# Mutating a minibinder against a DUF86 protein

The binder covers a mostly helical surface of a bacterial DUF86 domain-containing protein, where aromatic and aliphatic side chains lie among charged ones beside a short loop. All structures and outcomes here are computed predictions, not assay results.

Target: MFDISSTDRATEFFIFDIYIAVLKIKHTASKFNSTQELFHSYTDWDSVIREFEIIGKANKYLPRDNLFEKDKTKVVDFRNYITHAYFGIDPDRVWNIINNNLDEILDSVIKLIENIDSDLKHELIDSFIEDNKYLDFVVKELEKLKR

Starting minibinder, 84 residues: GNEERAERMIEEAEEALEEAVRNPKFPPNLEEFLKVAIAMGREMAREIVEEGSEDPEEDFEDLFQFLRRTRRIIMRVAKRAANQ

Folding the sequences together gives this model.
Amino acid sequence: MFDISSTDRATEFFIFDIYIAVLKIKHTASKFNSTQELFHSYTDWDSVIREFEIIGKANKYLPRDNLFEKDKTKVVDFRNYITHAYFGIDPDRVWNIINNNLDEILDSVIKLIENIDSDLKHELIDSFIEDNKYLDFVVKELEKLKR
Amino acid sequence: GNEERAERMIEEAEEALEEAVRNPKFPPNLEEFLKVAIAMGREMAREIVEEGSEDPEEDFEDLFQFLRRTRRIIMRVAKRAANQ
Repeated sequence: MFDISSTDRATEFFIFDIYIAVLKIKHTASKFNSTQELFHSYTDWDSVIREFEIIGKANKYLPRDNLFEKDKTKVVDFRNYITHAYFGIDPDRVWNIINNNLDEILDSVIKLIENIDSDLKHELIDSFIEDNKYLDFVVKELEKLKR
Repeated sequence: GNEERAERMIEEAEEALEEAVRNPKFPPNLEEFLKVAIAMGREMAREIVEEGSEDPEEDFEDLFQFLRRTRRIIMRVAKRAANQ
């Protein structure tokens, strides 16, 4: 019986989705030194916004008690903010979240991945490498998790 | 359409897992995870259809990728177990 209402979810897939989205945001943002530089590069800006949407979507499938216990509502609230404020998104708020909140999320996600059963972890890593094989910086970070 | 495609992909994943676990060397922990993953795929499909979606086409594409990833893991593990 595959009744997810009485058991945990396949949360490990969504943990990896969040991990990769954070890596992509950090990679994109690392090219810029200010809010205005990021915001004025519309393709990079759109990419960052998209990855925050992915984080928020994946987060809804995680148990409330386990991931991002201190600040998990900030990530969810921010996705809701982006969705509802499409024409009025404050670039300084986005920049602040990137620089002040993402490292904590990244650390939390890495800890969750390290607690995944080794066989499952390796299967998931290989699967996500396949999906992201053209993004060298993502592949390099995923390979580190195999160690 | 997208709903019919999702149902076919779910059924294919279920059939693949049922066949794979006939080999007693298929790891029980991976079997358990993959059963949960397939059930999650069904829930995702139900949510798109019944609860509404702001962008159903995008949500179905996310579901298809999830199901492809699930089936790929089933097949990879099954092949490894058969070679033991």

The binder meets the target through its helices 2 and 3. Each variant is compared with the baseline, the best design so far. Mutations are always in the binder.

## R to H at position 80

Q: What does histidine do here in helix 3?

A: Predicted binding is unchanged. The salt bridge to target E123 becomes a hydrogen bond, suggesting that a polar partner suffices. The starting design remains the baseline.

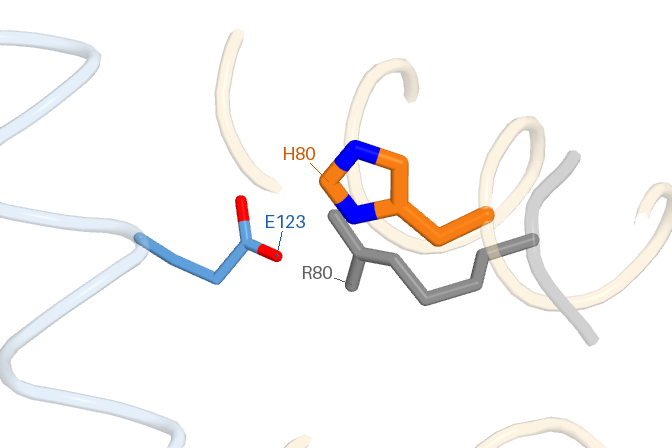
R to H at position 80 near target E123, with the old side chain gray, the new one orange and target residues blue. The close-ups each come from a single predicted structure, whose polar contacts are dashed; the discussion ignores those that don't recur across predictions.

## F to I at position 33

Q: How does isoleucine fare in helix 2?

A: The modelled interface holds level. F33 lies against target A10, E12, F13 and L120, while I33 touches R9 and L120. Binder A37 now reaches target F13, perhaps compensating.

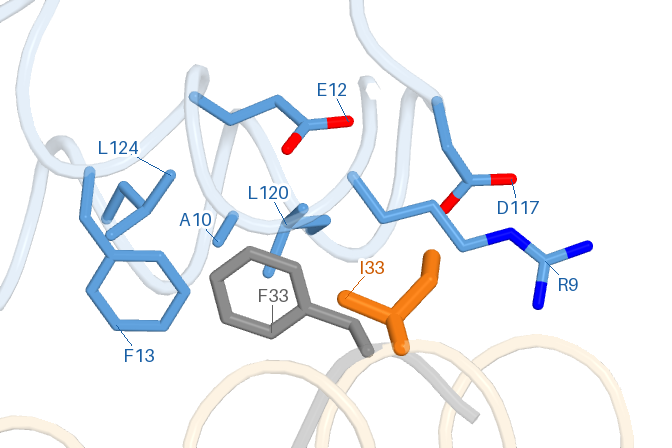
F to I at position 33, with target R9, A10, E12, F13 and L120.

## R to D at position 72

Q: What follows a charge reversal in helix 3?

A: The variant is predicted to bind about as well. R72 hydrogen-bonds to the backbone of target S127, touches E130 and pairs with D131. Aspartate keeps none of these contacts, so they appear dispensable.

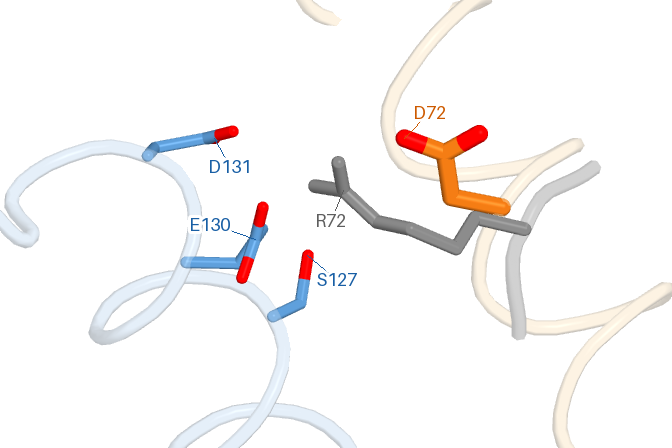
R to D at position 72, with target S127, E130 and D131.

## E to I at position 43, Q to M at position 65

Q: What happens when these polar residues become hydrophobic?

A: The prediction stays level. Neither residue at 43 engages the target consistently. Methionine gives up Q65's hydrogen bond and only grazes target D131, at no evident cost.

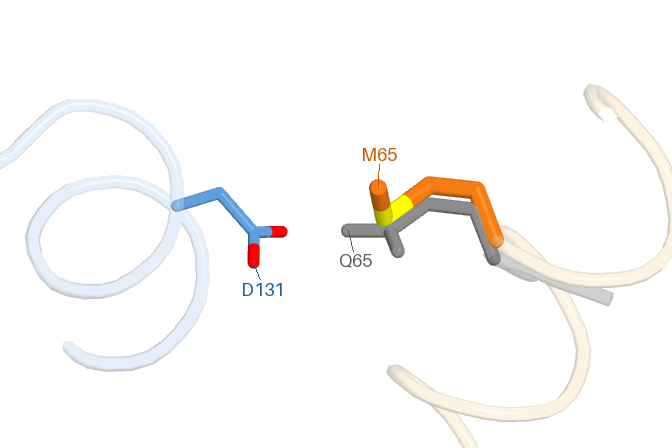
Q to M at position 65, with target D131.

## R to Y at position 69, V to K at position 77

Q: How does helix 3 take this pair?

A: The modelled interface deteriorates sharply. In the baseline, R69 rests on target F13 and F128 and forms salt bridges with D17 and D131, while V77 touches E123. The variant has no reliably predicted placement, so contacts cannot show which mutation is responsible.

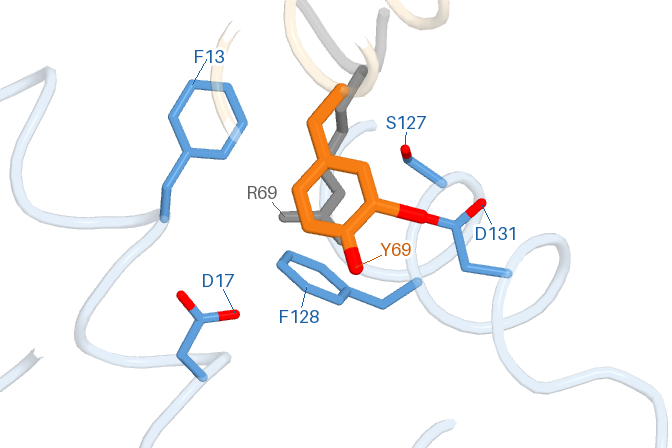
R to Y at position 69, with target F13, D17, F128 and D131.

## R to F at position 69, I to F at position 73

Q: What do phenylalanines a helical turn apart do?

A: Predicted binding is about the same. F69 keeps target F13 and F128 but cannot form salt bridges. F73 retains isoleucine's contacts with target F13 and S127 and adds L120, E123 and L124, possibly offsetting the loss.

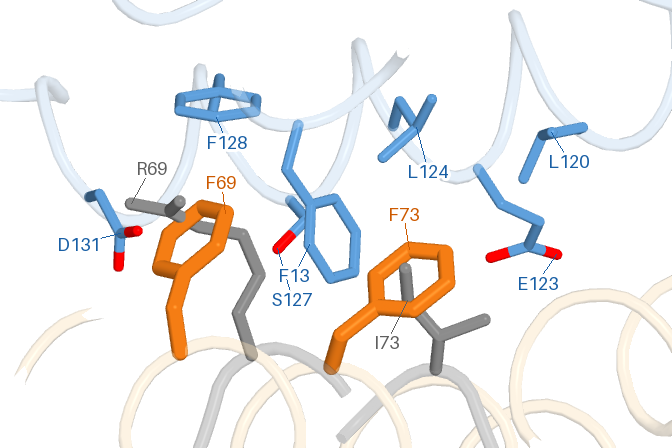
R to F at position 69 and I to F at position 73, with target F13, L120, L124 and F128.

## R to Y at position 76, R to K at position 80

Q: What comes of replacing these helix 3 arginines?

A: The variant is predicted to bind far worse. Y76 trades a salt bridge with target E123 for packing against S127 and E130, and binder R69 loses target D131. K80 pairs with target E123 and D126, making tyrosine the likelier cause, though it is not tested alone.

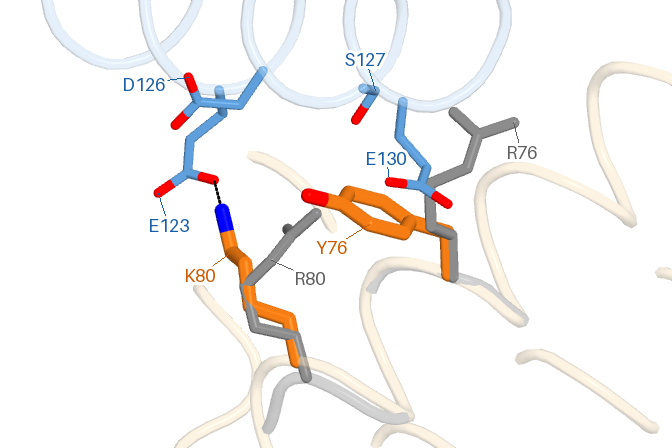
R to Y at position 76 and R to K at position 80, with target E123, D126, S127 and E130 and the old binder overlaid on the new pose.

## E to A at position 54

Q: What does trimming this loop residue do?

A: The modelled interface is no better or worse. Glutamate only brushes target T83, so little is lost when alanine makes no lasting contact.

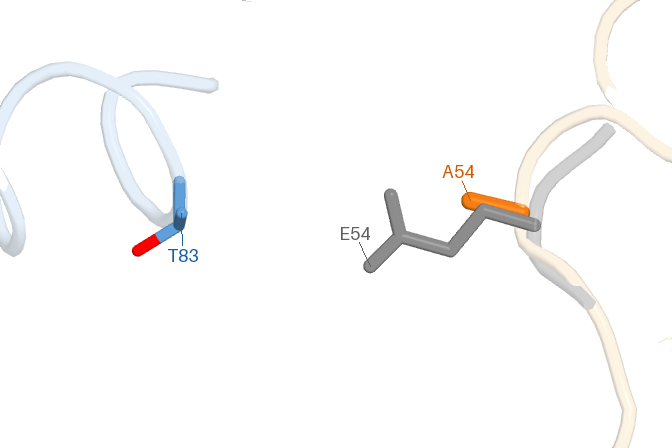
E to A at position 54, with target T83.

## F to Y at position 66

Q: What does an added hydroxyl do in helix 3?

A: Predicted binding holds steady. Either ring sits against target F13 and F14, preserving the aromatic packing.

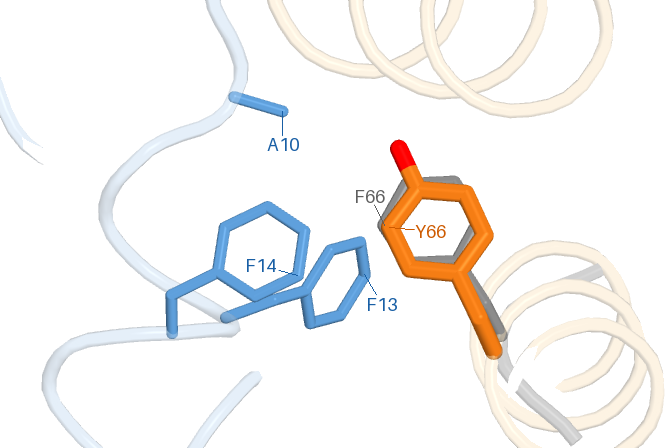
F to Y at position 66, with target A10, F13 and F14.

## E to S at position 43

Q: How does serine fare in helix 2?

A: The prediction is essentially unchanged. Like glutamate and isoleucine, serine finds no stable target partner here.

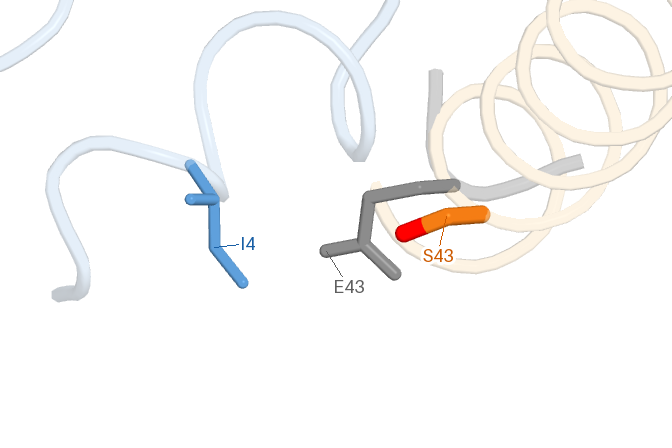
E to S at position 43, with target I4.

## R to K at position 22, F to H at position 66

Q: What results from changing helices 1 and 3 together?

A: The variant is predicted to bind much like the baseline. Neither residue at 22 engages the target. The smaller, more polar H66 keeps target F13 and lets go of F14, which appears tolerable.

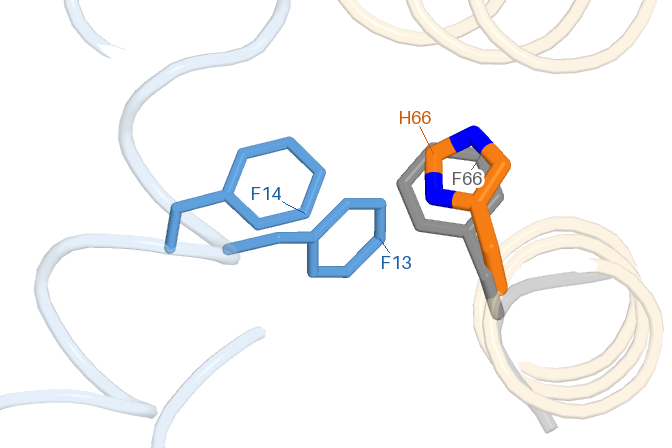
F to H at position 66, with target F13 and F14.

## R to F at position 69

Q: What does this mutation do alone?

A: The modelled interface deteriorates. F69 contacts target F13, L124, S127 and F128 but gives up the salt bridges to D17 and D131. Binder F33 and I73 also lose target F13. Since the earlier pair held level, F73 probably compensated there.

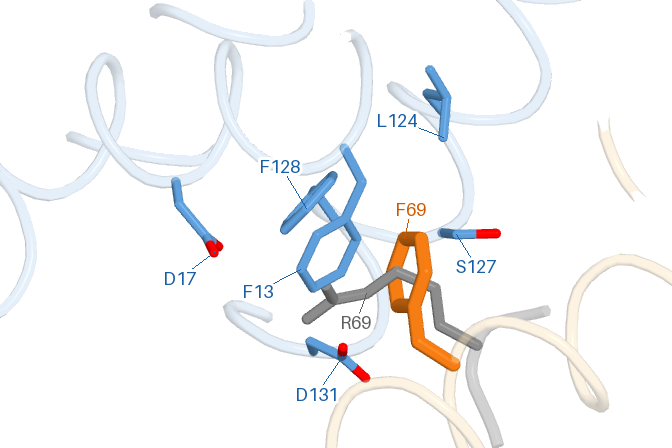
R to F at position 69, with target F13, D17, L124, F128 and D131.

## V to Y at position 36, R to W at position 69

Q: How does a large ring on each contacting helix fare?

A: Predicted binding is much worse. V36 sits on target loop residues R9 and A10, whereas Y36 touches F2 instead. W69 keeps target F13 and F128 without the salt bridges. Either mutation could contribute.

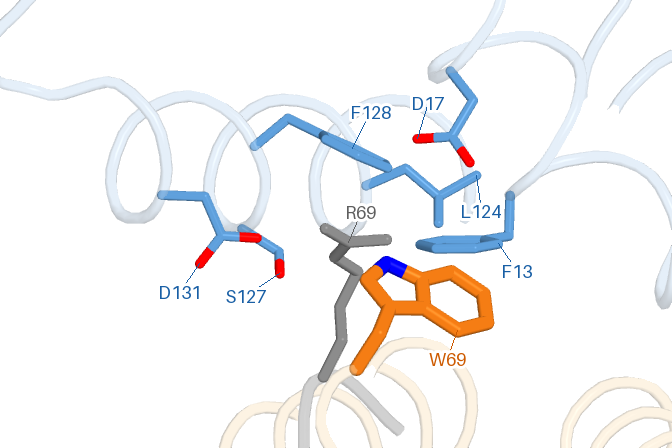
R to W at position 69, with target F13, D17, F128 and D131.

## K to F at position 35

Q: What does phenylalanine do at this helix 2 site?

A: The modelled interface stays level. Lysine only skims target F2 and the ring finds no regular contact, so the position seems peripheral.

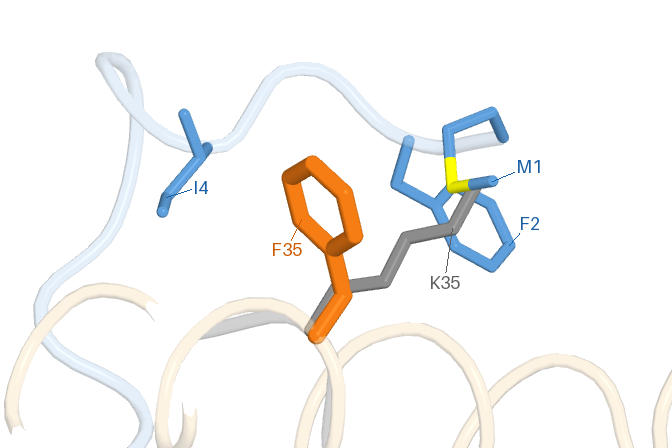
K to F at position 35, with target M1, F2 and I4.

## V to F at position 36, R to Y at position 76

Q: What does this aromatic pair do?

A: The modelled interface deteriorates greatly. F36 keeps target R9 but loses A10, and Y76 leaves E123 for D126. Both positions have now carried rings in other strongly disfavored pairs, but neither ring is tested alone.

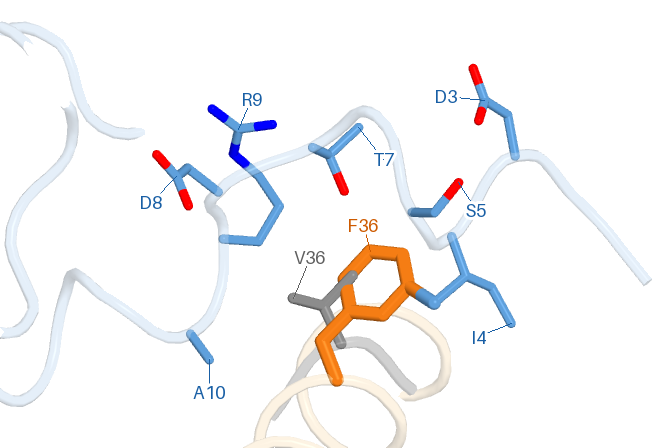
V to F at position 36, with target D8, R9 and A10.

## M to T at position 40, R to L at position 71

Q: What follows these mutations in helices 2 and 3?

A: The modelled interface improves, and this variant becomes the baseline. M40 touches target R9, F14 and Y61, while the shorter T40 packs only against F14. Neither residue at 71 holds a target contact. These contacts do not explain the gain, and neither mutation can be credited alone.

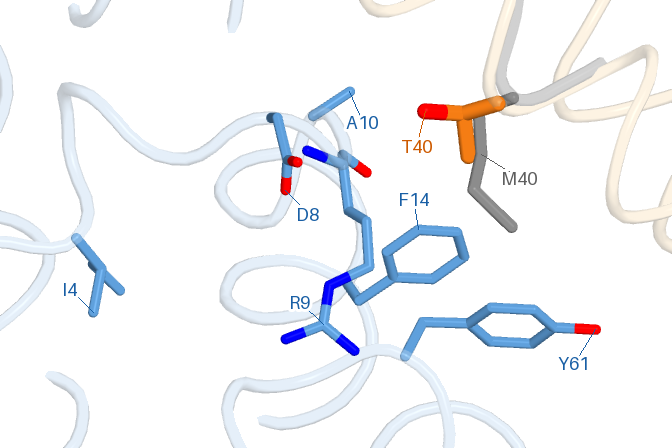
M to T at position 40, with target R9, A10, F14 and Y61.

## R to I at position 69, T to V at position 70

Q: How do branched hydrophobic neighbors fare in helix 3?

A: Predicted binding matches the new baseline. I69 packs against target F13, F128 and D131 without salt bridges, and V70 drops threonine's faint contact with F13. A charge at 69 thus seems not to be essential in this setting.

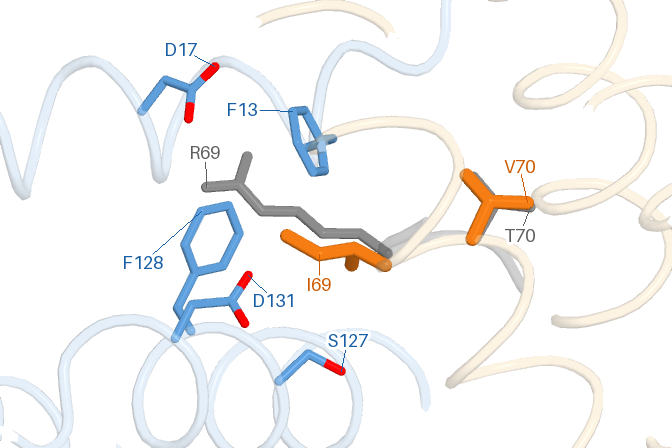
R to I at position 69 and T to V at position 70, with target F13, D17, F128 and D131.

## V to R at position 36

Q: What does arginine do opposite the target loop?

A: The variant is predicted to bind better and becomes the baseline. In the preceding baseline, V36 rests on target D8 and R9. Arginine keeps that packing, hydrogen-bonds to R9's backbone and forms a salt bridge with E12. Binder F33 also gains target L124, and A37 gains F13. A flexible chain with a charged tip plausibly suits this polar loop.

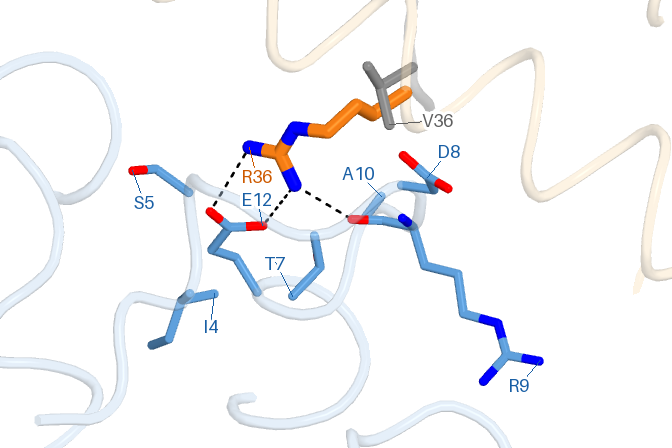
V to R at position 36, with target D8, R9 and E12.

## R to K at position 72

Q: What does lysine do here?

A: The modelled interface is about the same, so the baseline stands. K72 keeps the salt bridge to target D131 and loses contact with E130, consistent with this position's tolerance of aspartate.

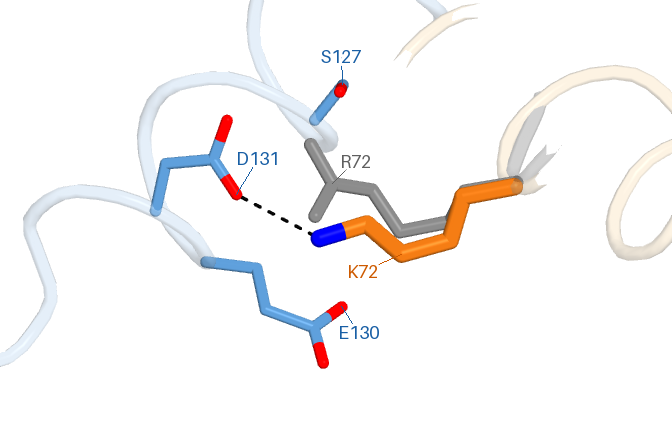
R to K at position 72, with target S127, E130 and D131.

## The final design

The best design carries V to R at position 36, M to T at position 40 and R to L at position 71. It is predicted to bind better than the start, with a confidently modelled interface.

Final sequence: GNEERAERMIEEAEEALEEAVRNPKFPPNLEEFLKRAIATGREMAREIVEEGSEDPEEDFEDLFQFLRRTLRIIMRVAKRAANQ

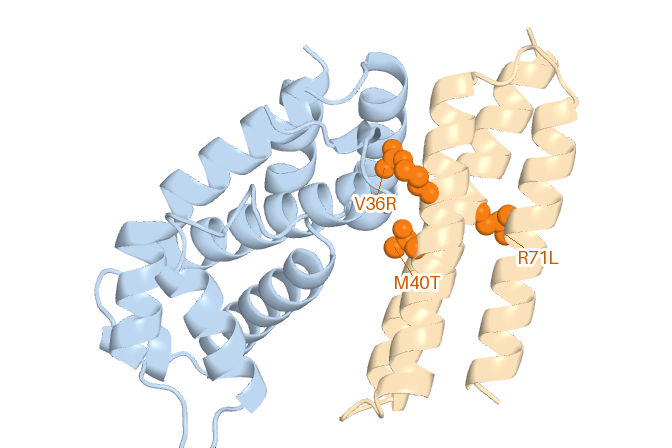
The final complex, with the target pale blue, the binder pale orange and side chains that differ from the start as orange spheres.

## What this target wants

The predictions favor hydrophobic packing around target F13, supplied by binder F33, A37, F66 and I73, with L30 and F33 covering target L120. There is latitude here: position 33 accepts isoleucine, and 66 accepts tyrosine.

Beside the target loop, they favor arginine at binder position 36, reaching target E12 and R9's backbone. Threonine at 40, which touches target F14 and hydrogen-bonds to A10's backbone in the final model, is favored together with leucine at 71.

Along helix 3, the predictions support keeping R69, which combines aromatic contacts with salt bridges to target D17 and D131, and R76, which pairs with target E123 and E130. Positions 35, 43, 54, 72 and 80 tolerate the mutations tried.

The main caution concerns rings at binder positions 36, 69 and 76. Phenylalanine alone at 69 worsens predicted binding, though F73 appears to offset it. The evidence against the other rings comes only from paired mutations.